The target was an (S)-ureidoglycine aminohydrolase cupin domain-containing protein from Pseudomonadota, possibly represented here by a single domain.

Target sequence: MSSIYLAGQGLTQSECSVDFPRPDRLVKGNPKRDTYSAYEHPNMSCGIWQCEVGAWNIVFADNKQEFFNVIEGMVRIHDQHGQYIEVTAGQAGIIPPGFVGTFEVVAAVKKYYVVVEA

Its binding site lay mostly on β-strands, where an aromatic-rich patch was accompanied by charged residues, and extended to a short helix and several loops, including the N-terminus.

Starting 85-residue minibinder: SPQDVEDARLRRAFLRLLRAFEAEVERAKQEPGPFSDEMYAALREFMRRAKALIRRVKNPYLRERMMEAMYREKSAVERYDYDIS

Modelled complex:
């Protein structure tokens, strides 16, 4: 049994996972992505995520969706019709199941994320 | 105590399993395109074997840490391949 979790503060560098966009999906730059996992559960993953400026194509699984709240920076999430939404500090976004499009980091971003898997 | 010794052995076996699987993931990342069906079969087998070890751990805090590490690995694989954040 575990305590109540602090989602963003108190995480150490030893909890940080570093990766880069898959090369065949890369659109712009080669941005480093830092994941600070706060909580891992069979159907929910959440924590803090940071990313350098860049862009890559995303494909969400039919059983996954994401809520995120931008702490700093700016992202644009482009759909397949060329439309996008911007999400910046203080705003939140939702990527629904099965979404296909492009995730663009316009200014280096830090966000809380919650990924739910059915 | 004897149970503390057994829990330590289970933790070491879990860590060996985890490191072996992480090496498979790193090799798979060197291939272009999405992860193969074989890679996802390996993920399922890793989780099956990890759960088998975790079930035998008696210390509830150690069991929770091992569960978290297992699901963290699953999330990292899926995040990379599906490019969710």
């Amino acid at each position: 049994m575990s305590s109540i979790y602090l989602a963003g503060q108190g995480l150490t560098q030893s909890e940080c996972s570093v990766d880069f966009p898959r090369p065949d999906r890369l659109v712009k730059g080669n941005p480093k992505r830092d994941t600070y996992s706060a909580y891992e559960h069979p159907n929910m993953s959440c924590g803090i995520w940071q990313c350098e400026v860049g862009a890559w194509n995303i494909v969400f699984a039919d059983n996954k969706q994401e809520f995120f709240n931008v702490i700093e920076g700016m992202v644009r999430i482009h759909d397949q019709h060329g439309q996008y939404i911007e999400v910046t500090a203080g705003q939140a976004g939702i990527i629904p199941p099965g979404f296909v499009g492009t995730f663009e980091v316009v200014a280096a971003v830090k966000k809380y994320y919650v990924v739910v898997e059915a | 105590s004897p149970q503390d010794v057994e829990d330590a052995r289970l933790r070491r076996a879990f860590l060996r399993l985890l490191r072996a699987f992480e090496a498979e993931v790193e090799r798979a990342k060197q291939e272009p395109g999405p992860f193969s069906d074989e890679m996802y079969a390996a993920l399922r087998e890793f989780m099956r074997r990890a759960k088998a070890l975790i079930r035998r751990v008696k210390n509830p805090y150690l069991r929770e840490r091992m569960m978290e590490a297992m699901y963290r690995e699953k999330s990292a694989v899926e995040r990379y391949d599906y490019d969710i954040s």

All structures and outcomes were computed, with each effect judged from a predicted interface and nothing measured in the laboratory. Each mutant was made from the running best, and its mutations were carried forward only where stated.

## Mutant 1

Asp83Gly and Ser85Pro altered the binder's C-terminal tail. Asp83 had grazed target Arg25 and Phe60, while Ser85 had contacted target Trp49 and hydrogen-bonded to Glu66. Upon these mutations, the complex was predicted to form far more readily, and both were carried forward. The Gly83 backbone hydrogen-bonded to target Arg33 and Trp56, and Pro85 lay against target Trp49 and Tyr113. A flexible glycine and a rigid, nonpolar proline may together have fitted the tail to the aromatic patch.

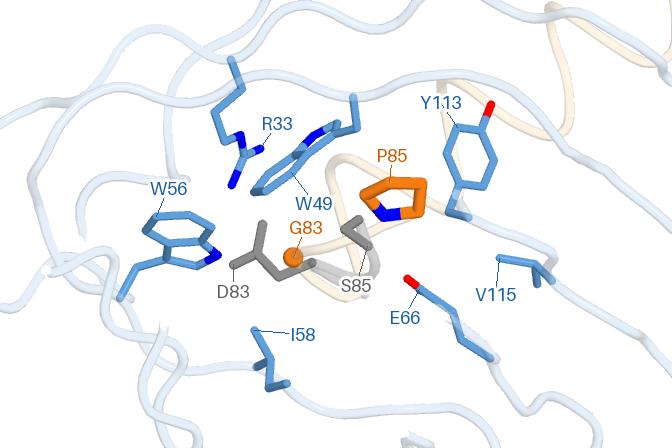
Ser85Pro and Asp83Gly near target Arg33, Trp49, Trp56 and Tyr113, with old side chains gray, new ones orange and target residues blue. The close-ups each come from a single predicted structure, whose polar contacts are dashed; some don't hold up in repeat predictions, and the text doesn't count them.

## Mutant 2

Tyr61Leu, Asp81Ser and Ile84Val were combined. In binder helix 3, Tyr61 had grazed target Met1, and Asp81 had made a salt bridge to target Arg22 and backbone hydrogen bonds to Arg22 and Arg25. Binder Ile84 had contacted target Ile58, Phe60, Ile95 and Phe103. According to the structural model, the mutations decreased binding. Val84 still reached aromatic residues, but Ser81 kept only the bond to target Arg25, so lost charge pairing plausibly contributed.

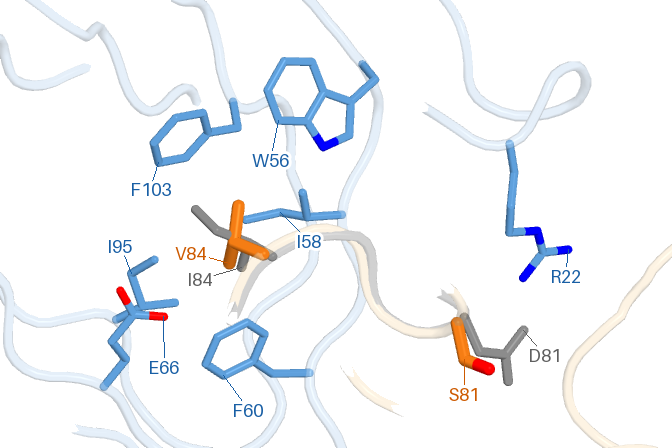
Ile84Val and Asp81Ser with target Arg22, Trp56, Phe60 and Phe103.

## Mutant 3

Tyr71Ser, Tyr80Glu and Asp81Trp changed helix 3. Tyr71 had rested on target Glu40, His41 and Pro42, Tyr80 on target Asp19 and Arg22, and Asp81 had paired with that arginine. Predicted binding was worse than that of the running best. Ser71 no longer reached target Pro42, Glu80 made only marginal contact, and Trp81 could not form the salt bridge. Any of these losses could have mattered.

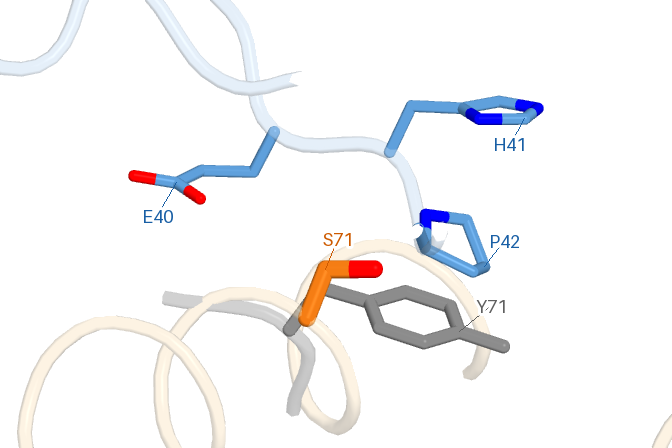
Tyr71Ser beside target Glu40, His41 and Pro42.

## Mutant 4

Tyr71Met, Tyr80Gln and Pro85Val replaced the same two tyrosines and the proline lying against target Trp49 and Tyr113. The mutant showed a large loss in predicted affinity. The binder could not be placed reliably, so no contacts were available to explain the result.

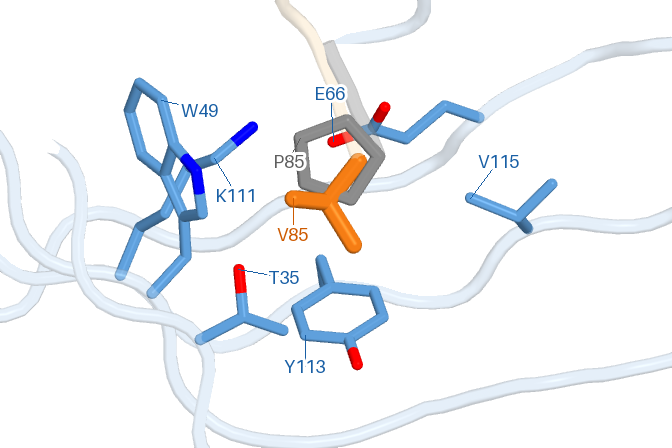
Pro85Val near target Trp49, Lys111 and Tyr113.

## Mutant 5

Gly33Asp, Arg79Lys and Tyr80Glu were introduced. The backbone of binder loop residue Gly33 had hydrogen-bonded to target Arg22, Arg79 had bonded to target Ser17 and Thr35, and Tyr80 had contacted target Asp19 and Arg22. With these mutations, the complex was expected to form far less readily. No dependable binding geometry emerged, leaving the cause unresolved.

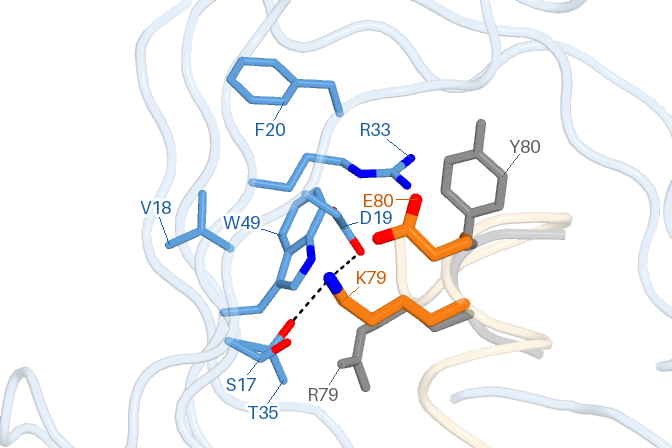
Arg79Lys and Tyr80Glu near target Ser17, Asp19 and Thr35.

## Mutant 6

Tyr71Met, Asp81Trp and Ile84Tyr replaced residues facing target Glu40 to Pro42, Arg22 and the aromatic patch, respectively. In the model, the mutations weakened binding. Met71 kept the tyrosine's partners, and Tyr84 contacted target Phe60 and Lys64 and hydrogen-bonded to the target Ala61 backbone. Trp81 lay against target Arg22 without a salt bridge, again suggesting a role for the acidic side chain.

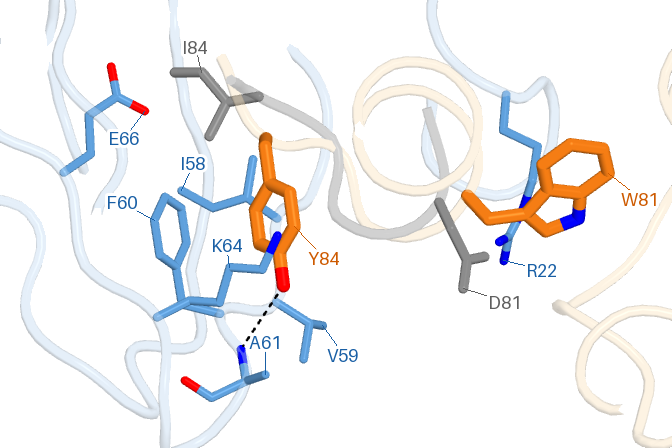
Ile84Tyr and Asp81Trp with target Arg22, Phe60, Ala61 and Lys64.

## Mutant 7

Gly33Trp, Arg72Asn and Pro85Arg were combined. Gly33 had bonded to target Arg22, Arg72 in helix 3 had rested on target Ser37 and Glu40, and Pro85 on target Trp49 and Tyr113. Modelled binding was far worse than that of the running best. The binder's placement was uncertain. A charged residue may have suited the aromatic patch poorly, but no contacts could confirm this.

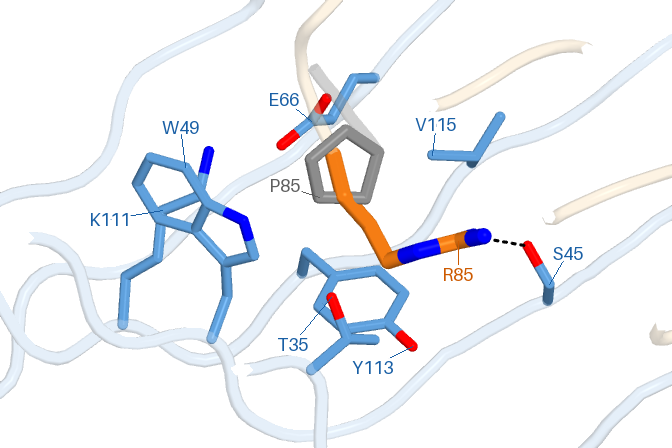
Pro85Arg near target Trp49, Glu66, Lys111 and Tyr113.

## Mutant 8

Gly33Trp and Pro85Val, at the contacts with target Arg22 and Trp49, accompanied Tyr82Gln. Tyr82 had touched target Ala61 and Lys64 and shared a backbone hydrogen bond with Val59. Predicted affinity fell sharply. All three new residues found partners, but binder Asp81 and Gly83 lost their backbone bonds to target Arg22 and Arg33, respectively, suggesting a less well seated tail.

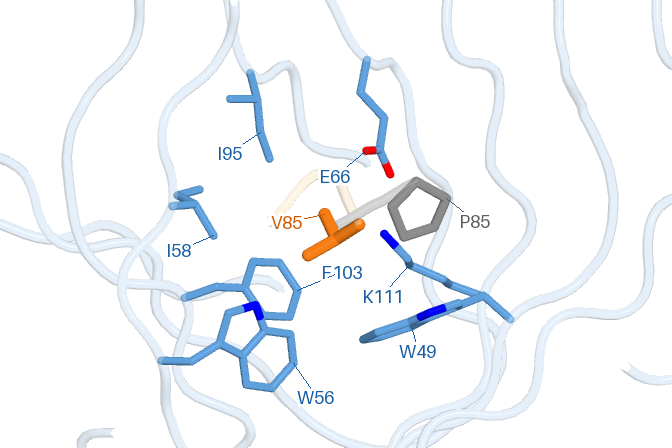
Pro85Val among target Trp49, Trp56 and Phe103.

## Mutant 9

Tyr61Ala, Glu78Tyr and Tyr80Phe altered helix 3. Tyr61 had brushed target Met1, Glu78 had formed a salt bridge with target Lys64 close to Glu117, and Tyr80 had contacted target Asp19 and Arg22. Upon mutation, the complex was predicted to form far less readily. Phe80 preserved the packing, Ala61 made no lasting contact, and Tyr78 only skimmed target Glu117. The missing salt bridge was a likely contributor.

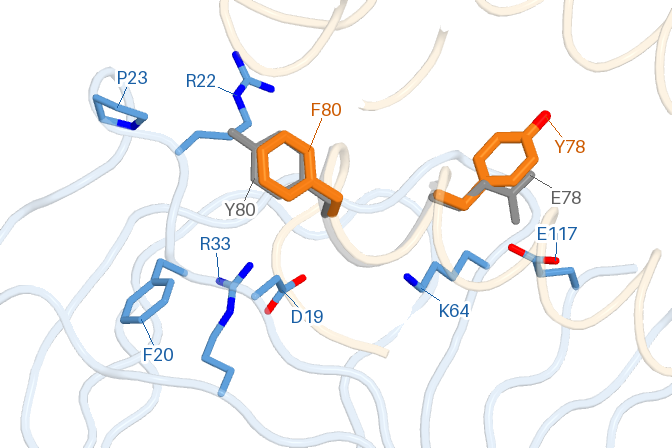
Tyr80Phe and Glu78Tyr with target Asp19, Arg22, Lys64 and Glu117.

## Mutant 10

Ser75Lys, Glu78Arg and Pro85Lys replaced residues that had, respectively, hydrogen-bonded to target Glu40, paired with target Lys64 and rested on target Trp49 and Tyr113. According to the model, they greatly decreased binding. No reliable complex was obtained, so repulsion from target lysines remained only a possible explanation.

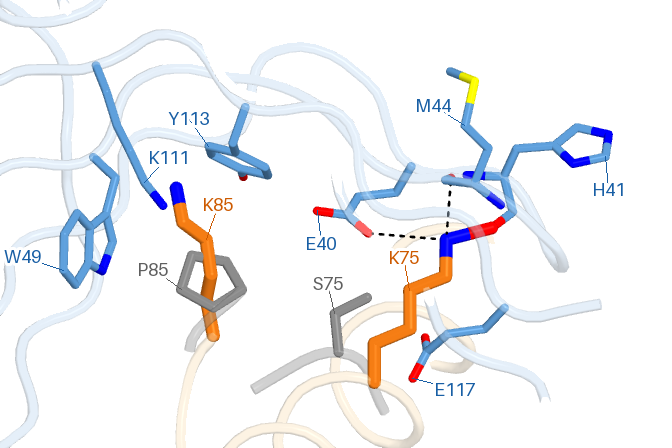
Pro85Lys and Ser75Lys near target Glu40, Trp49 and Lys111.

## Mutant 11

Arg72Gln, Asp81Ala and Gly83Ser were introduced. Arg72 had contacted target Ser37 and Glu40, Asp81 target Arg22 and Arg25, and Gly83 target Arg33 and Trp56. Computed binding was much poorer than that of the running best. The binder shifted, and none of the new residues held a stable contact, suggesting that one or more of the originals had helped to position it.

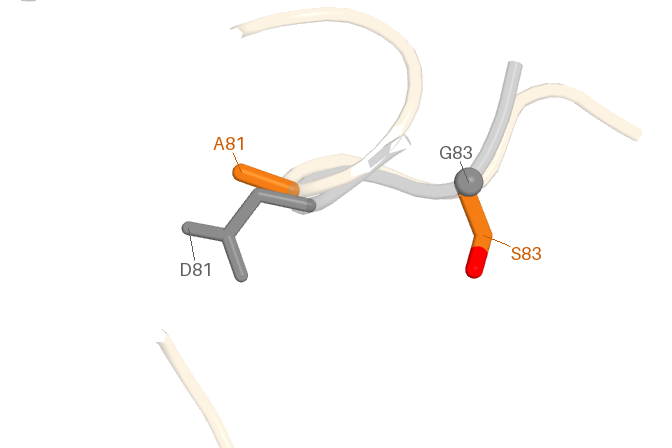
Gly83Ser and Asp81Ala, with the old binder laid onto the new pose and no target residue close enough to draw.

## Mutant 12

Asp81Gln, Tyr82Ile and Pro85Trp changed residues whose partners had included target Arg22, Val59 and Trp49, respectively. A large loss in predicted affinity followed. Gln81 lacked the salt bridge, Ile82 bonded through its backbone to target Arg25 instead of Val59, and Trp85 made only glancing contact. Tryptophan may have been too bulky for the proline's place.

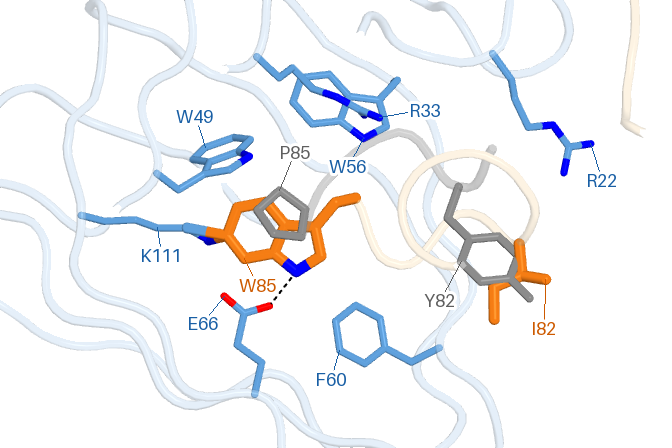
Pro85Trp and Tyr82Ile near target Arg22, Trp49 and Phe60, with the old binder laid onto the new pose.

## Mutant 13

Pro34Lys, Glu64Lys and Ile84Met were combined. Binder loop residue Pro34 had leaned on target Arg22, Glu64 in helix 3 had hydrogen-bonded to target Tyr5, and Ile84 had occupied the aromatic patch. Upon these mutations, the complex was predicted to form more readily, and all three were carried forward. Binder Lys34 had no lasting contact, binder Lys64 kept the hydrogen bond, and Met84 contacted target Trp49, Ile58, Phe60 and Phe103. Flexible methionine may have fitted the patch better, although its effect was not isolated.

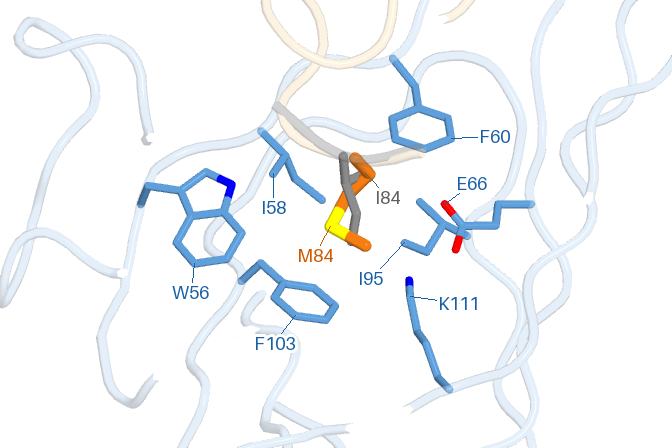
Ile84Met among target Ile58, Phe60, Ile95 and Phe103.

## Mutant 14

Lys34Pro and Lys64Glu restored two starting residues, alongside Glu68Met in helix 3. Binder Lys34 had lacked a partner, binder Lys64 had bonded to target Tyr5, and Glu68 had grazed target Tyr5 and Glu40. According to the model, the mutations increased binding, and this mutant became the running best. Pro34 regained target Arg22, Glu64 hydrogen-bonded to target Ser3 and Tyr5, and Met68 lay across target Tyr5, Tyr39 and Glu40. Added hydrogen bonding and an uncharged side chain beside the target's glutamate may both have helped.

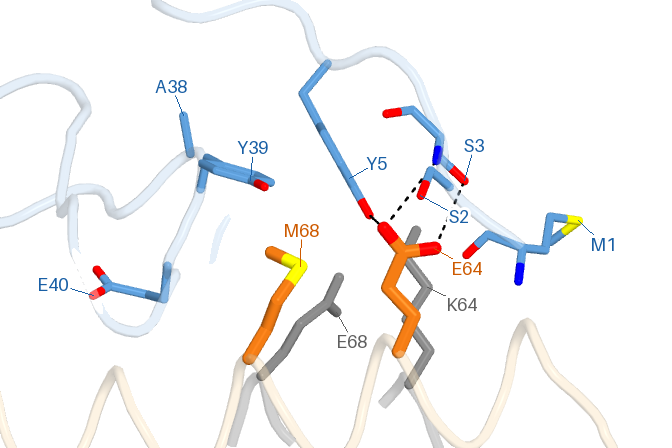
Lys64Glu and Glu68Met with target Ser3, Tyr5, Tyr39 and Glu40.

## Mutant 15

Glu64Lys was paired with Arg79His. Glu64 had engaged target Ser2, Ser3 and Tyr5, and the Arg79 backbone had bonded to target Arg33. Predicted binding was far worse than that of the running best. Binder Lys64 contacted target Met1 and Tyr5 but not Ser3, while His79 scarcely met the target. Because Glu64Lys had also appeared in the improved mutant 13, Arg79His was the likelier cause, though the backgrounds differed.

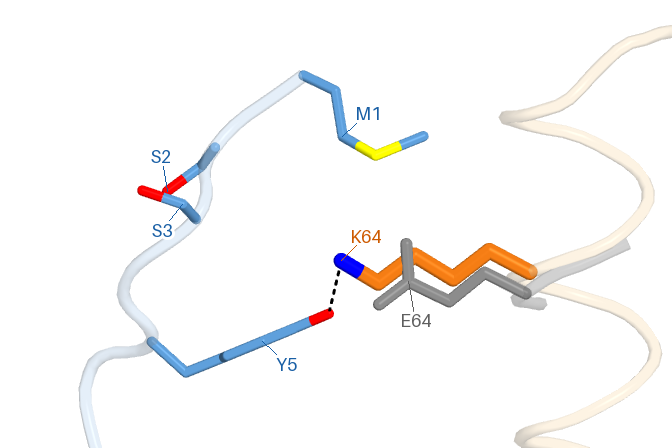
Glu64Lys beside target Met1, Ser2, Ser3 and Tyr5.

## Mutant 16

Tyr82His and Met84Trp were introduced. Tyr82 had contacted target Val59 and bonded to its backbone, while Met84 had touched target Phe60 and Lys64 and made a backbone bond to Arg33. Predicted affinity was about unchanged, and the running best was kept. Both new residues preserved these contacts, and Trp84 also reached target Val115. Backbone bonds need no particular side chain, which may explain the tolerance.

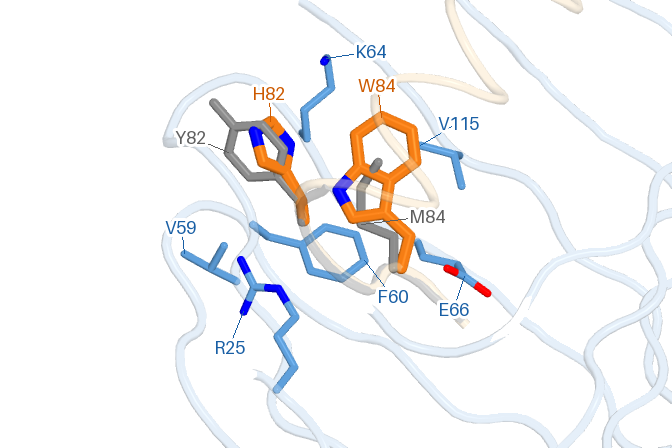
Met84Trp and Tyr82His with target Val59, Phe60, Lys64 and Val115.

## Mutant 17

Glu64Arg, Met68Glu and Glu78Asp changed helix 3. Glu64 had engaged the target's N-terminus, Met68 had covered target Tyr5, Tyr39 and Glu40, and Glu78 had paired with target Lys64. With these mutations, the complex was expected to form far less readily. Arg64 and Glu68 bonded only to target Tyr5, and Asp78, probably too short, lost the salt bridge while remaining near the like-charged target Glu117. Each change may have contributed.

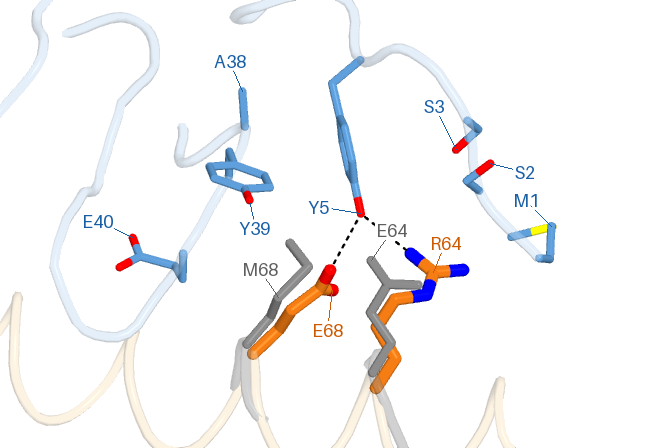
Met68Glu and Glu64Arg with target Ser3, Tyr5, Tyr39 and Glu40.

## Overall best design

Mutant 14 was the overall best and ranked far above the start in predicted binding. Its net mutations were Glu68Met, Asp83Gly, Ile84Met and Ser85Pro, and its interface was modelled with confidence.

Final sequence: SPQDVEDARLRRAFLRLLRAFEAEVERAKQEPGPFSDEMYAALREFMRRAKALIRRVKNPYLRERMMMAMYREKSAVERYDYGMP

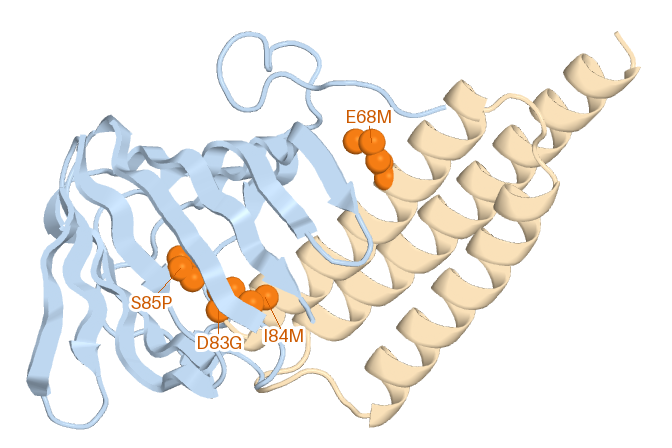
The final complex, with the target pale blue, the binder pale orange and side chains differing from the start as orange spheres.

## What the predictions favored

Helix 3 and the tail carried most of the interface, although preferences at single positions were inferred from grouped mutations. In the tail, the predictions favored glycine at 83 for backbone bonding, a sizeable hydrophobic residue at 84 (methionine, with tryptophan tolerated), and proline at 85, which finally lay among target Trp49, Ile58, Phe60, Ile95 and Phe103.

Along the helix, they favored acidic residues at 78 and 81, opposite target Lys64 and Arg22, and Met68 together with Glu64 near target Tyr5. Tyrosine or histidine at 82 maintained the pairing with target Val59. Binder Gly33, Tyr71, Arg72, Ser75, Arg79 and Tyr80 were present in every improved design.

The predictions disfavored every combination that removed the Asp81 charge, shortened or otherwise replaced Glu78, substituted Arg79 or Tyr80, or exchanged Pro85 for a branched, bulky or positively charged residue.